Designing a nanobody against the toxin Doc

The target, toxin Doc: MAVEYIEPEQALALITKLGLHVRDEGLLFSALARPPAGMFGVDAYPSFEEKAAALISSLAQNHALFDGNKRISLYLTFIFIELNGFTVTFTNDEAFDLVLAVAQSRMDLTEIAQTIAAHIR

The starting nanobody, numbered sequentially rather than by an antibody scheme: QVQLVESGGGVVQPGRSLRLSCAASGFFLLIYDLGWYRQAPGKQRELVAYIAFVSDSNRYADSVKGRFTISRDNSKNTMYLQMNSLKPEDTAVYYCARGLEFSDEIWYWGQGTQVTVSS

The predicted pose of the binder on its target:
Amino acid sequence: MAVEYIEPEQALALITKLGLHVRDEGLLFSALARPPAGMFGVDAYPSFEEKAAALISSLAQNHALFDGNKRISLYLTFIFIELNGFTVTFTNDEAFDLVLAVAQSRMDLTEIAQTIAAHIR
Amino acid sequence: QVQLVESGGGVVQPGRSLRLSCAASGFFLLIYDLGWYRQAPGKQRELVAYIAFVSDSNRYADSVKGRFTISRDNSKNTMYLQMNSLKPEDTAVYYCARGLEFSDEIWYWGQGTQVTVSS
Repeated sequence: MAVEYIEPEQALALITKLGLHVRDEGLLFSALARPPAGMFGVDAYPSFEEKAAALISSLAQNHALFDGNKRISLYLTFIFIELNGFTVTFTNDEAFDLVLAVAQSRMDLTEIAQTIAAHIR
Repeated sequence: QVQLVESGGGVVQPGRSLRLSCAASGFFLLIYDLGWYRQAPGKQRELVAYIAFVSDSNRYADSVKGRFTISRDNSKNTMYLQMNSLKPEDTAVYYCARGLEFSDEIWYWGQGTQVTVSS
């Protein structure tokens, strides 16, 4: 099955629904473009877990919103995962701990992908 | 396993109240919209109420506005439907359901709980 990616319009609508405000649309759209990124027919993020890791790290770290960057990164990434047929099994505490660690740059991409892989089924 | 389990149904007289509960497990509740649907005998399932995951933005069928209230307690993974001023027309099997943001489809349904308003 082809991966279903989040479209810019979907992300903007959710941000509005949350009462949040985009500071830099370019940074937001750049983060959304990371999971499908690649060159010469080769994905930059070949596995699904790597795509999800690229998404959460970019959103949590790019500061595209005035506020709520951690919250939007969590919601969009978990929606991305479930949209593609997986079930997220993080508890609320585990999810917030992940996004905090990611936002603080305490995890590299491989560590993020491994953590995601251990908490989806 | 993904589970949605309804409870709180029963037989009540017109004008009385019931509170339905939907216990959710096996999935990350905080990204799902939740809703109540009902099906009376010989009729199609219809939306009664739903509540968005990110705010308490509620929507109701016209036939229940002002009488029913949907709520969710994310700390308990539970959704509620407070049903006041019940009428015989409210008699149905009530189902809780979940919907993922960015999808128009309801992907999972509970088993249902019977509400009967006798008169």

None of these binders has been made or assayed; their structures and binding outcomes are all computed predictions.

Mutant 1. The nanobody receives Phe28→Ser in CDR1, with Val54→Pro and Asn58→Thr in CDR2. The starting design has no reliable position on Doc, so the contacts of the old residues are unknown. Compared with the start, the mutant is predicted to have lower affinity. It cannot be placed reliably either, which leaves the loss unexplained, and the starting design is kept.

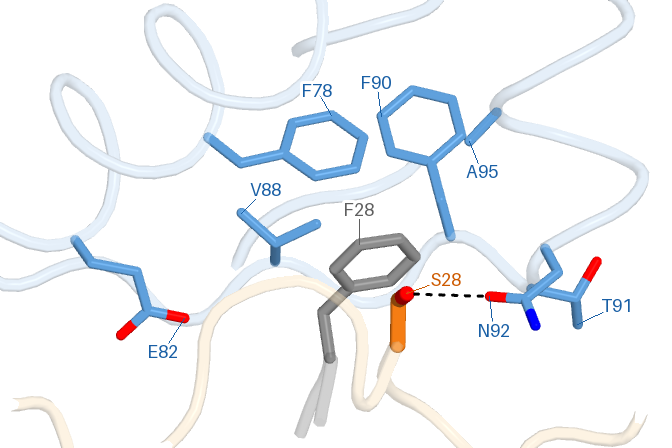
Phe28→Ser, with the old side chain in gray, the new one in orange and Doc residues, including Phe78, Glu82 and Val88, in blue. In every panel, a dashed line is a polar contact in that particular model; some don't hold up in repeat predictions, and the text doesn't count them.

Mutant 2. Ile31→Leu and Tyr32→His alter neighbouring CDR1 residues whose partners are likewise unknown. The pair destabilizes the modelled complex and is dropped. One swap moves a side-chain branch and the other brings a smaller, more polar ring, but no dependable structure shows which matters.

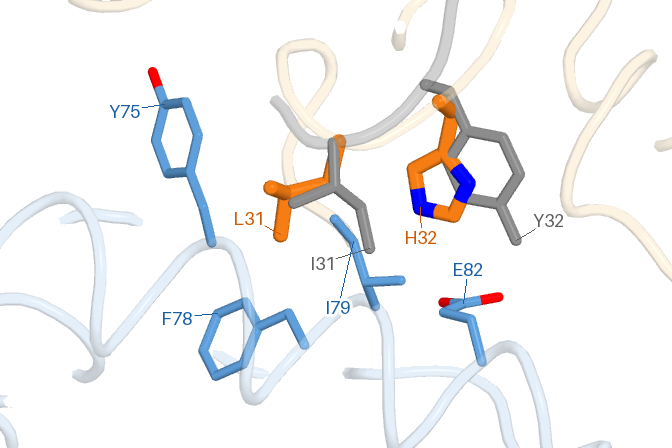
Ile31→Leu and Tyr32→His beside Doc's Tyr75, Phe78, Ile79 and Glu82.

Mutant 3. Gly99→Tyr, Phe102→Leu and Ser103→Ile change CDR3, where no contacts can yet be assigned. The model says these swaps strengthen the interface, making this the best design so far. The nanobody now takes a defined position: Leu102 rests against Doc's Leu14 and Ile79, Ile103 meets Doc's Leu83, and Tyr99 makes no lasting contact. Aliphatic side chains plausibly suit this nonpolar helical surface, although the credit cannot be divided among the three.

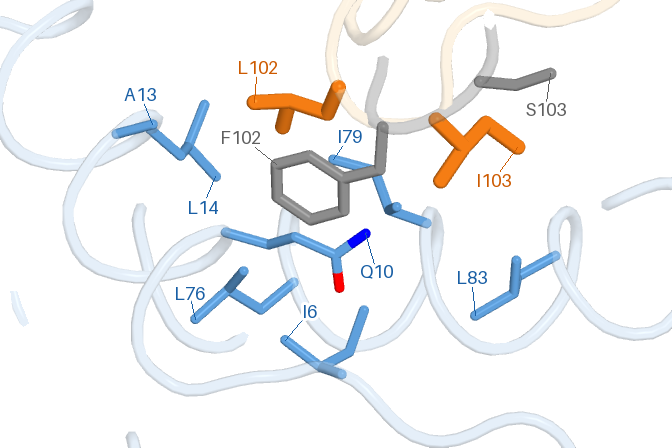
Phe102→Leu and Ser103→Ile with Doc residues including Leu14, Ile79 and Leu83.

Mutant 4. Phe28→Val and Ile31→Val are made in mutant 3. There, Phe28 lies against Doc's Phe78, Val88 and Ala95 and shares a backbone hydrogen bond with Val88, while Ile31 touches Doc's Tyr75, Phe78 and Ile79. In the prediction, the variant seems to bind less strongly than mutant 3, which is retained. Its placement becomes uncertain, perhaps because the smaller side chains cover less of the surface around Doc's Phe78.

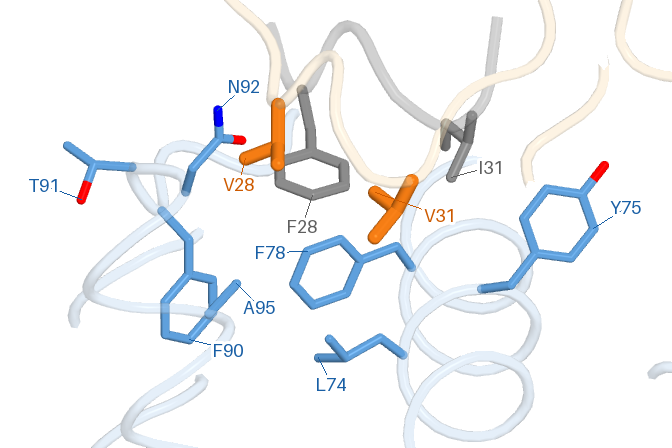
Phe28→Val and Ile31→Val near Doc's Tyr75, Phe78 and Ala95.

Mutant 5. Phe28→Thr replaces the ring that meets Doc's Phe78, Val88 and Ala95, and Tyr99→Phe removes a hydroxyl from a residue with no regular partner. Judged against mutant 3, the predicted effect on binding is a reduction, and neither swap is kept. The new contacts cannot be trusted, but position 28 is the likelier cause, since it is the one that touches Doc in the parent.

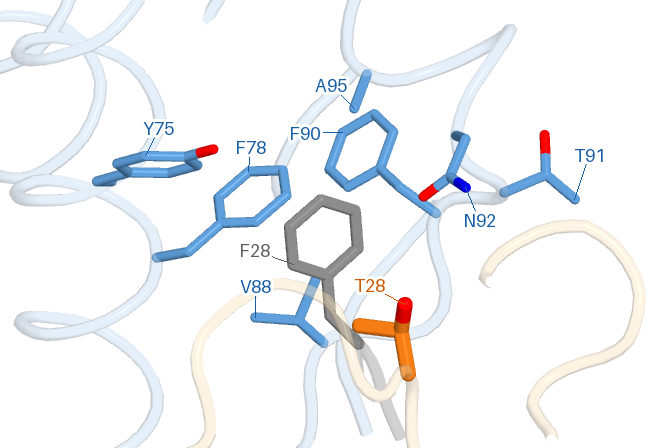
Phe28→Thr near Doc's Phe78, Val88 and Ala95.

Mutant 6. Phe28→Tyr adds a hydroxyl to the ring beside Doc's Phe78, and Val54→Tyr enlarges a residue touching Doc's Lys17 and Leu18. The substitutions are about neutral for predicted affinity, so mutant 3 stays. Both tyrosines keep the old contacts and Tyr28 also reaches Doc's Phe90, while the binder's Asp33 loses a salt bridge to Doc's Lys17. Both sites appear to have room for an aromatic ring, though opposing effects could be cancelling.

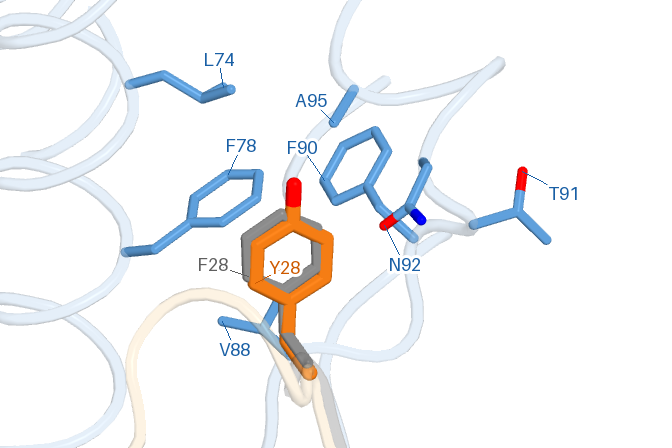
Phe28→Tyr among Doc's Phe78, Val88, Phe90 and Ala95.

Mutant 7. Leu29→Met changes a CDR1 residue with no persistent contact, and Val54→Pro changes the one beside Doc's Lys17 and Leu18. Compared with mutant 3, the pair is predicted to enhance affinity, and it is carried forward. Met29 remains unengaged, whereas Pro54 adds Doc's Leu14 to the old contacts and the binder's Phe53 reaches Doc's Ile79. The backbone hydrogen bonds of Gly26 and Phe28 move from Doc's Arg121 and Val88 to its Thr87 and Glu82, and Phe28 leaves Doc's Ala95. Proline may hold CDR2 in a useful shape, though mutant 1 shows that it does not guarantee a gain.

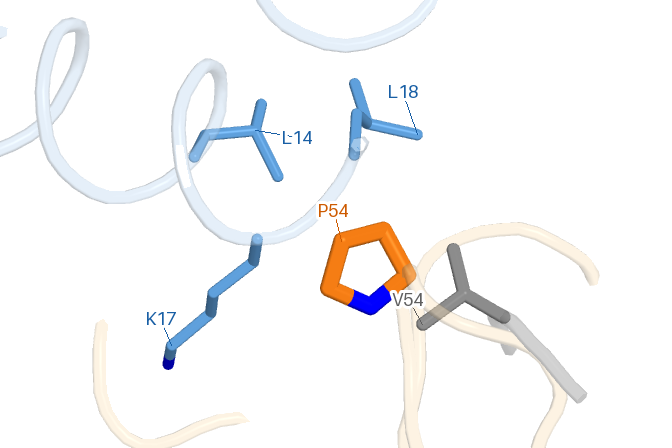
Val54→Pro beside Doc's Leu14, Lys17 and Leu18.

Mutant 8. Glu105→Ser removes a negative charge from a CDR3 position with no consistent partner on Doc. This single swap stabilizes the computed complex relative to mutant 7 and gives the best design so far. Ser105 has no partner either. The binder's Gly26 and Phe28 return their hydrogen bonds to Doc's Arg121 and Val88, Phe28 gains Doc's Asn92, and Ile103 leaves Doc's Ile79. The benefit is presumably indirect, through charge or loop shape.

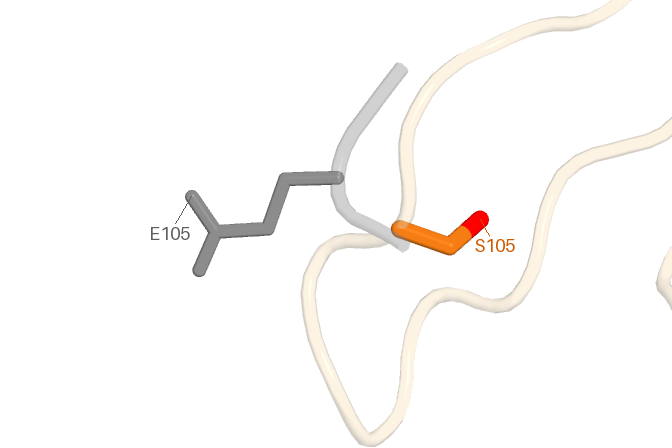
Glu105→Ser, with the old binder laid onto the new pose and no Doc residue near enough to draw.

Mutant 9. Phe28→Leu, Phe53→Trp and Ile103→Tyr involve all three CDRs. Phe28 touches Doc's Phe78, Val88, Asn92 and Ala95; Phe53 its Leu14, Tyr75 and Ile79; and Ile103 its Glu82 and Leu83. The model says the swaps greatly weaken the interface, so mutant 8 stands. No clear binding arrangement survives. Larger rings at 53 and 103 may crowd Doc's helices, while leucine may substitute poorly for the flat ring at 28.

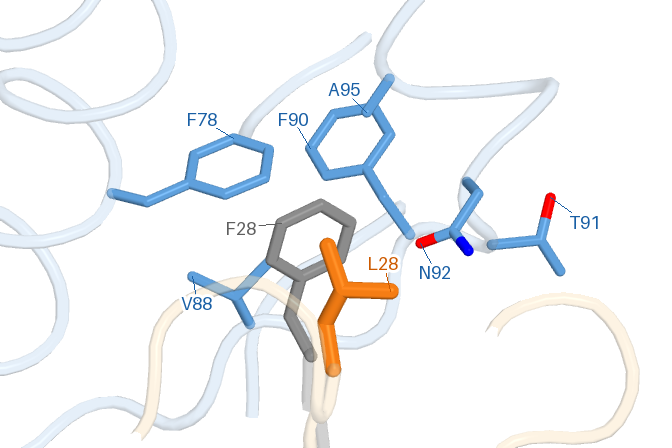
Phe28→Leu with Doc's Phe78, Val88, Asn92 and Ala95.

Mutant 10. Phe28→Ser and Phe53→Arg replace the same two rings, and Leu100→Phe enlarges a CDR3 residue resting on Doc's Ile79. As modelled, the variant seems to bind far less strongly than mutant 8 and is set aside. Its position on Doc is unresolved. A small polar group and a charged one are probably poor matches for largely nonpolar sites, and the added bulk at 100 may also contribute.

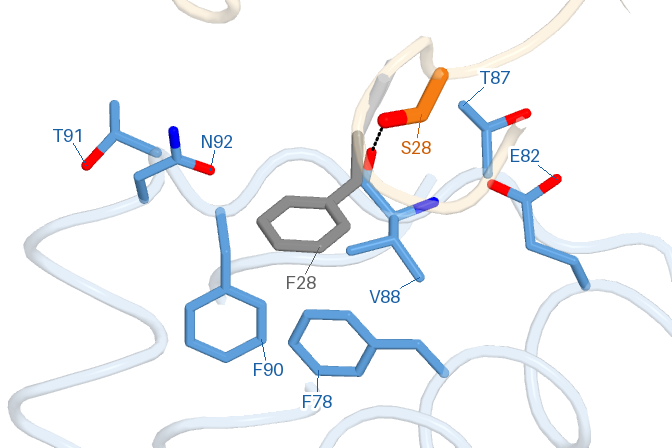
Phe28→Ser near Doc's Phe78, Val88 and Asn92.

Mutant 11. Phe28→Thr removes the ring beside Doc's Phe78, and Pro54→Val restores the original residue where proline touches Doc's Leu14, Lys17 and Leu18. Against mutant 8, the computed effect on binding is a reduction, and the pair is dropped. Thr28 keeps the contact and backbone bond with Doc's Val88 and hydrogen-bonds to its Phe90 backbone, but loses its Phe78, Asn92 and Ala95. Val54 reaches only Doc's Leu18, and Phe53 leaves Doc's Ile79. A new salt bridge from the binder's Glu101 to Doc's Lys17 apparently cannot repay the lost packing.

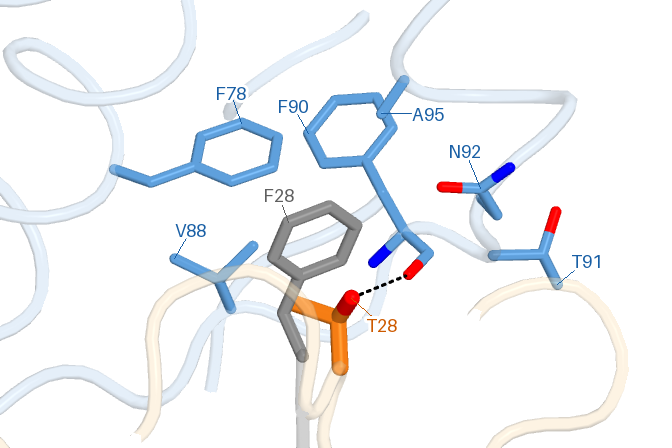
Phe28→Thr beside Doc's Phe78, Val88 and Phe90.

Mutant 12. Phe28→Thr, again beside Doc's Phe78, now comes with Ile103→Val and Asp104→Gly. Ile103 touches Doc's Glu82 and Leu83, while Asp104 has no stable contact. The substitutions sharply reduce predicted affinity, leaving mutant 8 in place. Thr28 retains only Doc's Val88, and Val103 only its Leu83; the binder's Gly26 and Phe53 also lose Doc's Arg121 and Ile79, respectively. Thinner packing in two loops is a likely cause, and glycine may loosen CDR3.

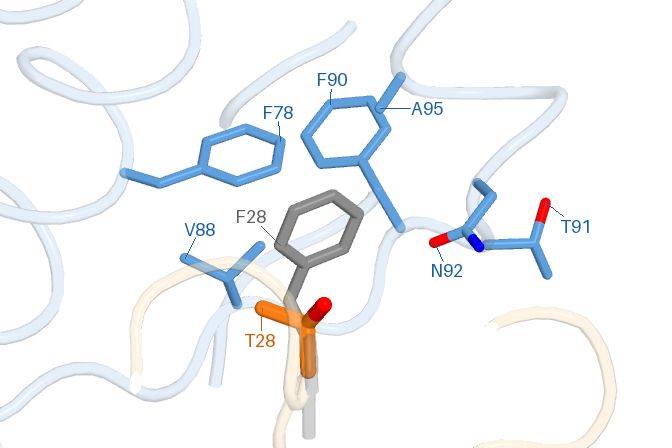
Phe28→Thr with Doc's Phe78, Val88 and Asn92.

Mutant 13. Phe27→Gln and Leu30→Tyr alter CDR1, where Phe27 only grazes Doc's Thr87 and Val88 and Leu30 leans on its Asn92. Compared with mutant 8, they are predicted to reduce affinity greatly, and they are discarded. The nanobody can no longer be positioned with confidence. The modest old contacts hardly explain so large a loss; one or both residues may help shape the loop.

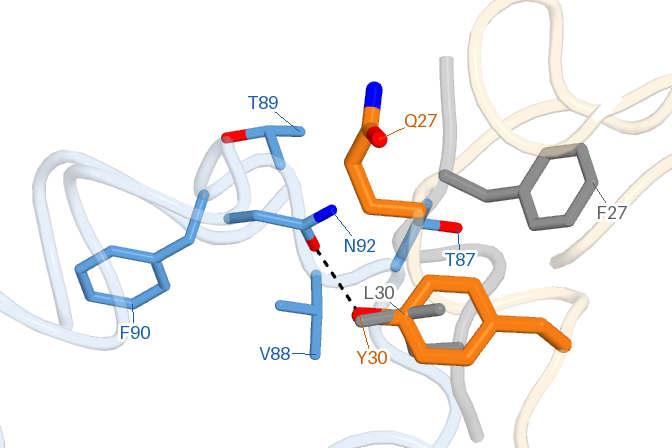
Phe27→Gln and Leu30→Tyr near Doc's Thr87, Val88 and Asn92.

Mutant 14. Phe28→Thr and Pro54→Val, at the contacts with Doc's Phe78 and Leu14, are joined by Leu100→Asn, at a contact with its Ile79. The combination destabilizes the predicted complex relative to mutant 8 and is not kept. Thr28 touches only Doc's Val88, Val54 misses its Leu14, and Asn100 merely brushes its Ile79. The binder's Phe53 and Ile103 lose Doc's Ile79 and Leu83. As in mutant 11, lost nonpolar contact seems to outweigh the gains, here Ile31 against Doc's Glu82 and the Glu101 salt bridge to Doc's Lys17.

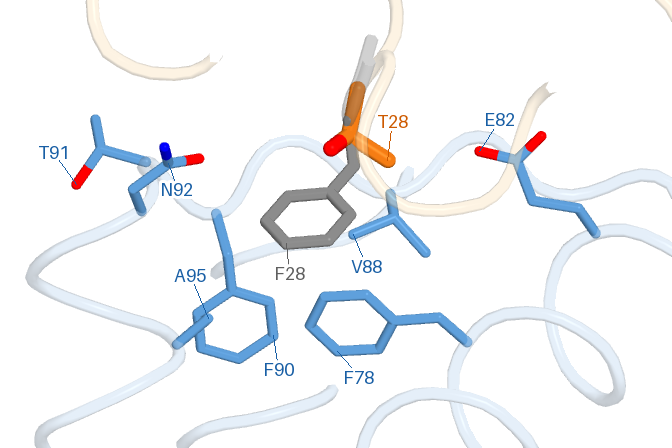
Phe28→Thr near Doc's Phe78, Glu82 and Val88.

Mutant 15. Ser55→Thr and Asn58→Thr change CDR2, where Ser55 skims Doc's Lys17 and Asn58 has no regular partner. The model says they strengthen the interface over mutant 8, giving the best design so far. Thr55 lightly touches Doc's Lys17 and Leu18, Thr58 stays unengaged, and the binder's Glu101 pairs with Doc's Lys17. The Gly26 and Phe28 backbone bonds switch back to Doc's Thr87 and Glu82, and Phe28 leaves its Asn92. The branched threonines may steady CDR2, but the contacts do not settle the cause: the same salt bridge appears in losing mutants.

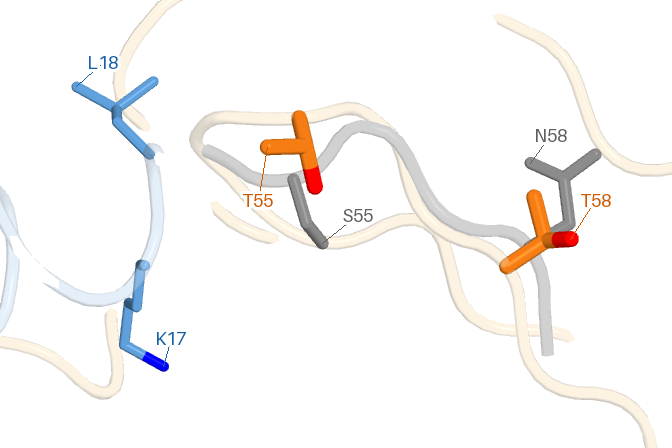
Ser55→Thr and Asn58→Thr with Doc's Lys17 and Leu18.

Mutant 16. Phe27→His changes a residue in faint contact with Doc's Glu82 and Thr87, and Leu102→Ile reshapes one lying against its Gln10, Ala13 and Leu14. The computed variant seems to bind far less strongly than mutant 15, which is retained. His27 grazes Doc's Val88, Thr89 and Phe90, while Ile102 trades Doc's Gln10 for Ile79. Both CDR1 backbone bonds vanish and Phe53 leaves Doc's Ile79, although Ile31 gains Doc's Tyr75 and Arg98 forms a salt bridge with Doc's Glu82. Either swap may shift how the loops sit on the target.

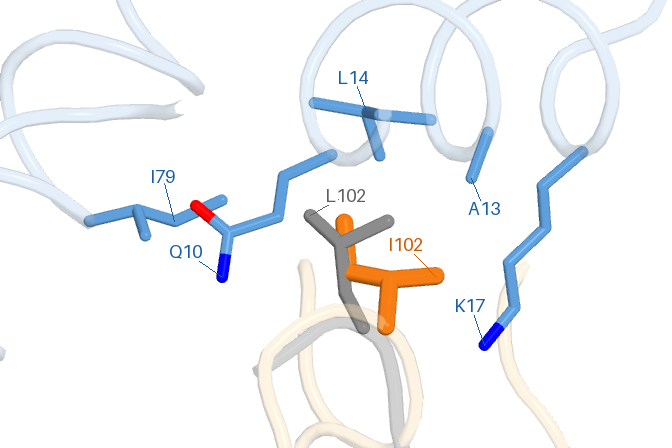
Leu102→Ile among Doc's Gln10, Ala13, Leu14 and Ile79.

Mutant 17. Phe28→Thr replaces the ring against Doc's Phe78 and Val88, and Pro54→Ala replaces the one against its Leu14, Lys17 and Leu18. Judged against mutant 15, the expected effect on binding is a large reduction, and neither is kept. Thr28 touches Doc's Val88 and bonds to its backbone but misses Phe78; Ala54 meets Doc's Leu18 and Tyr75. The binder's Asp33 replaces Glu101 as the partner of Doc's Lys17, while Gly26 and Leu102 lose Doc's Thr87 and Ala13. Less aromatic packing and a more flexible CDR2 could both contribute.

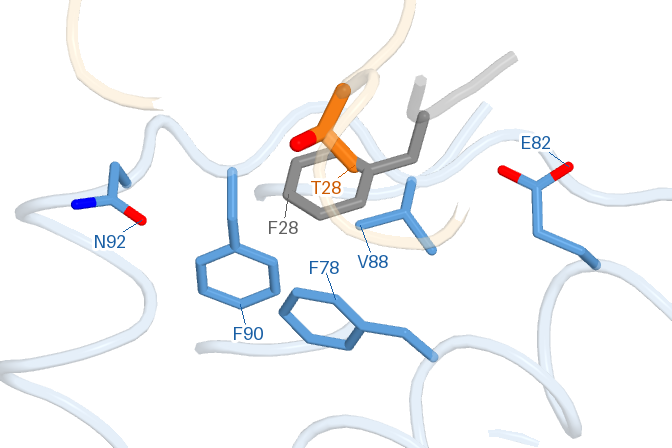
Phe28→Thr beside Doc's Phe78, Glu82, Val88 and Phe90.

Mutant 18. Tyr32→His, Phe53→Tyr and Leu102→His are made together. Tyr32 hydrogen-bonds to Doc's Glu82, Phe53 lies against its Leu14, Tyr75 and Ile79, and Leu102 against its Gln10, Ala13 and Leu14. The substitutions greatly reduce predicted affinity relative to mutant 15 and are dropped. No trustworthy structure results. Polar groups at 53 and 102 may be costly to bury, and the shorter His32 may not reach Doc's Glu82.

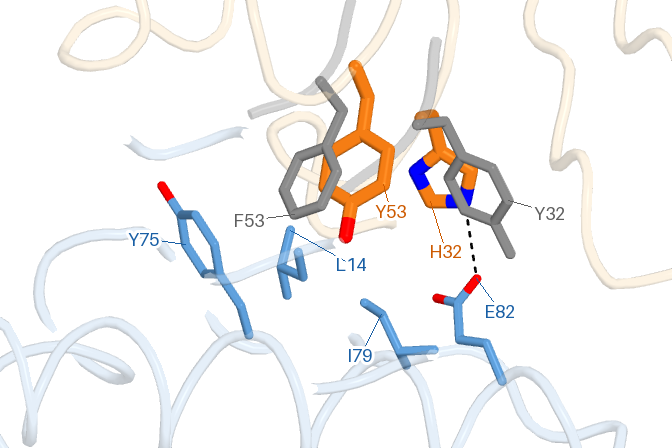
Phe53→Tyr and Tyr32→His with Doc's Leu14, Tyr75, Ile79 and Glu82.

The best design overall is mutant 15, which has a confidently modelled interface and is predicted to bind far better than the start. It carries Leu29→Met, Val54→Pro, Ser55→Thr, Asn58→Thr, Gly99→Tyr, Phe102→Leu, Ser103→Ile and Glu105→Ser.

Its sequence: QVQLVESGGGVVQPGRSLRLSCAASGFFMLIYDLGWYRQAPGKQRELVAYIAFPTDSTRYADSVKGRFTISRDNSKNTMYLQMNSLKPEDTAVYYCARYLELIDSIWYWGQGTQVTVSS

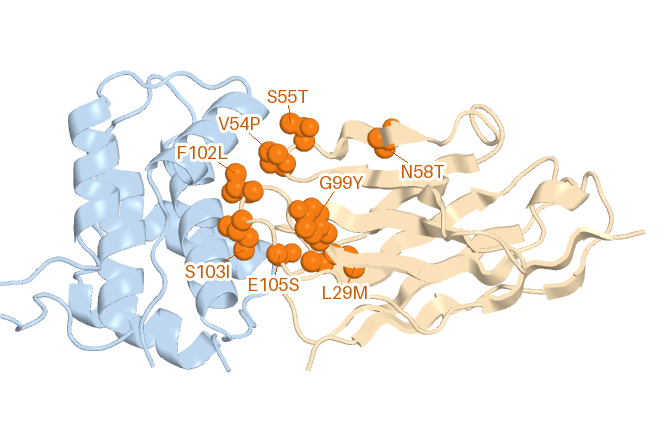
The whole final complex, with Doc in pale blue, the nanobody in pale orange and the side chains that differ from the start as orange spheres.

The predictions favor a binder that covers Doc's nonpolar helical surface around Leu14, Leu18, Phe78, Ile79 and Leu83. In CDR1 they favor an aromatic ring at 28, against Doc's Phe78 and Val88, supported by Ile31. In CDR2 they favor Phe53 reaching Doc's Ile79, with Pro54 against its Leu14, Lys17 and Leu18. In CDR3 they favor the aliphatic Leu100, Leu102 and Ile103, and serine over glutamate at 105. Only that last preference comes from an isolated swap; the others are inferred from combinations.

Polar contacts complete the modelled interface: the binder's Tyr32 and Phe28 backbone bond to Doc's Glu82, its Gly26 backbone bonds to Doc's Thr87, and its Glu101 pairs with Doc's Lys17. New salt bridges, however, do not rescue mutants that give up the ring at 28. The predictions therefore favor keeping the packing intact, leaving Phe27 and Leu30 in place, and avoiding nonaromatic residues at 28, smaller ones at 31 and 103, and bulkier or more polar ones at 53, 100 and 102.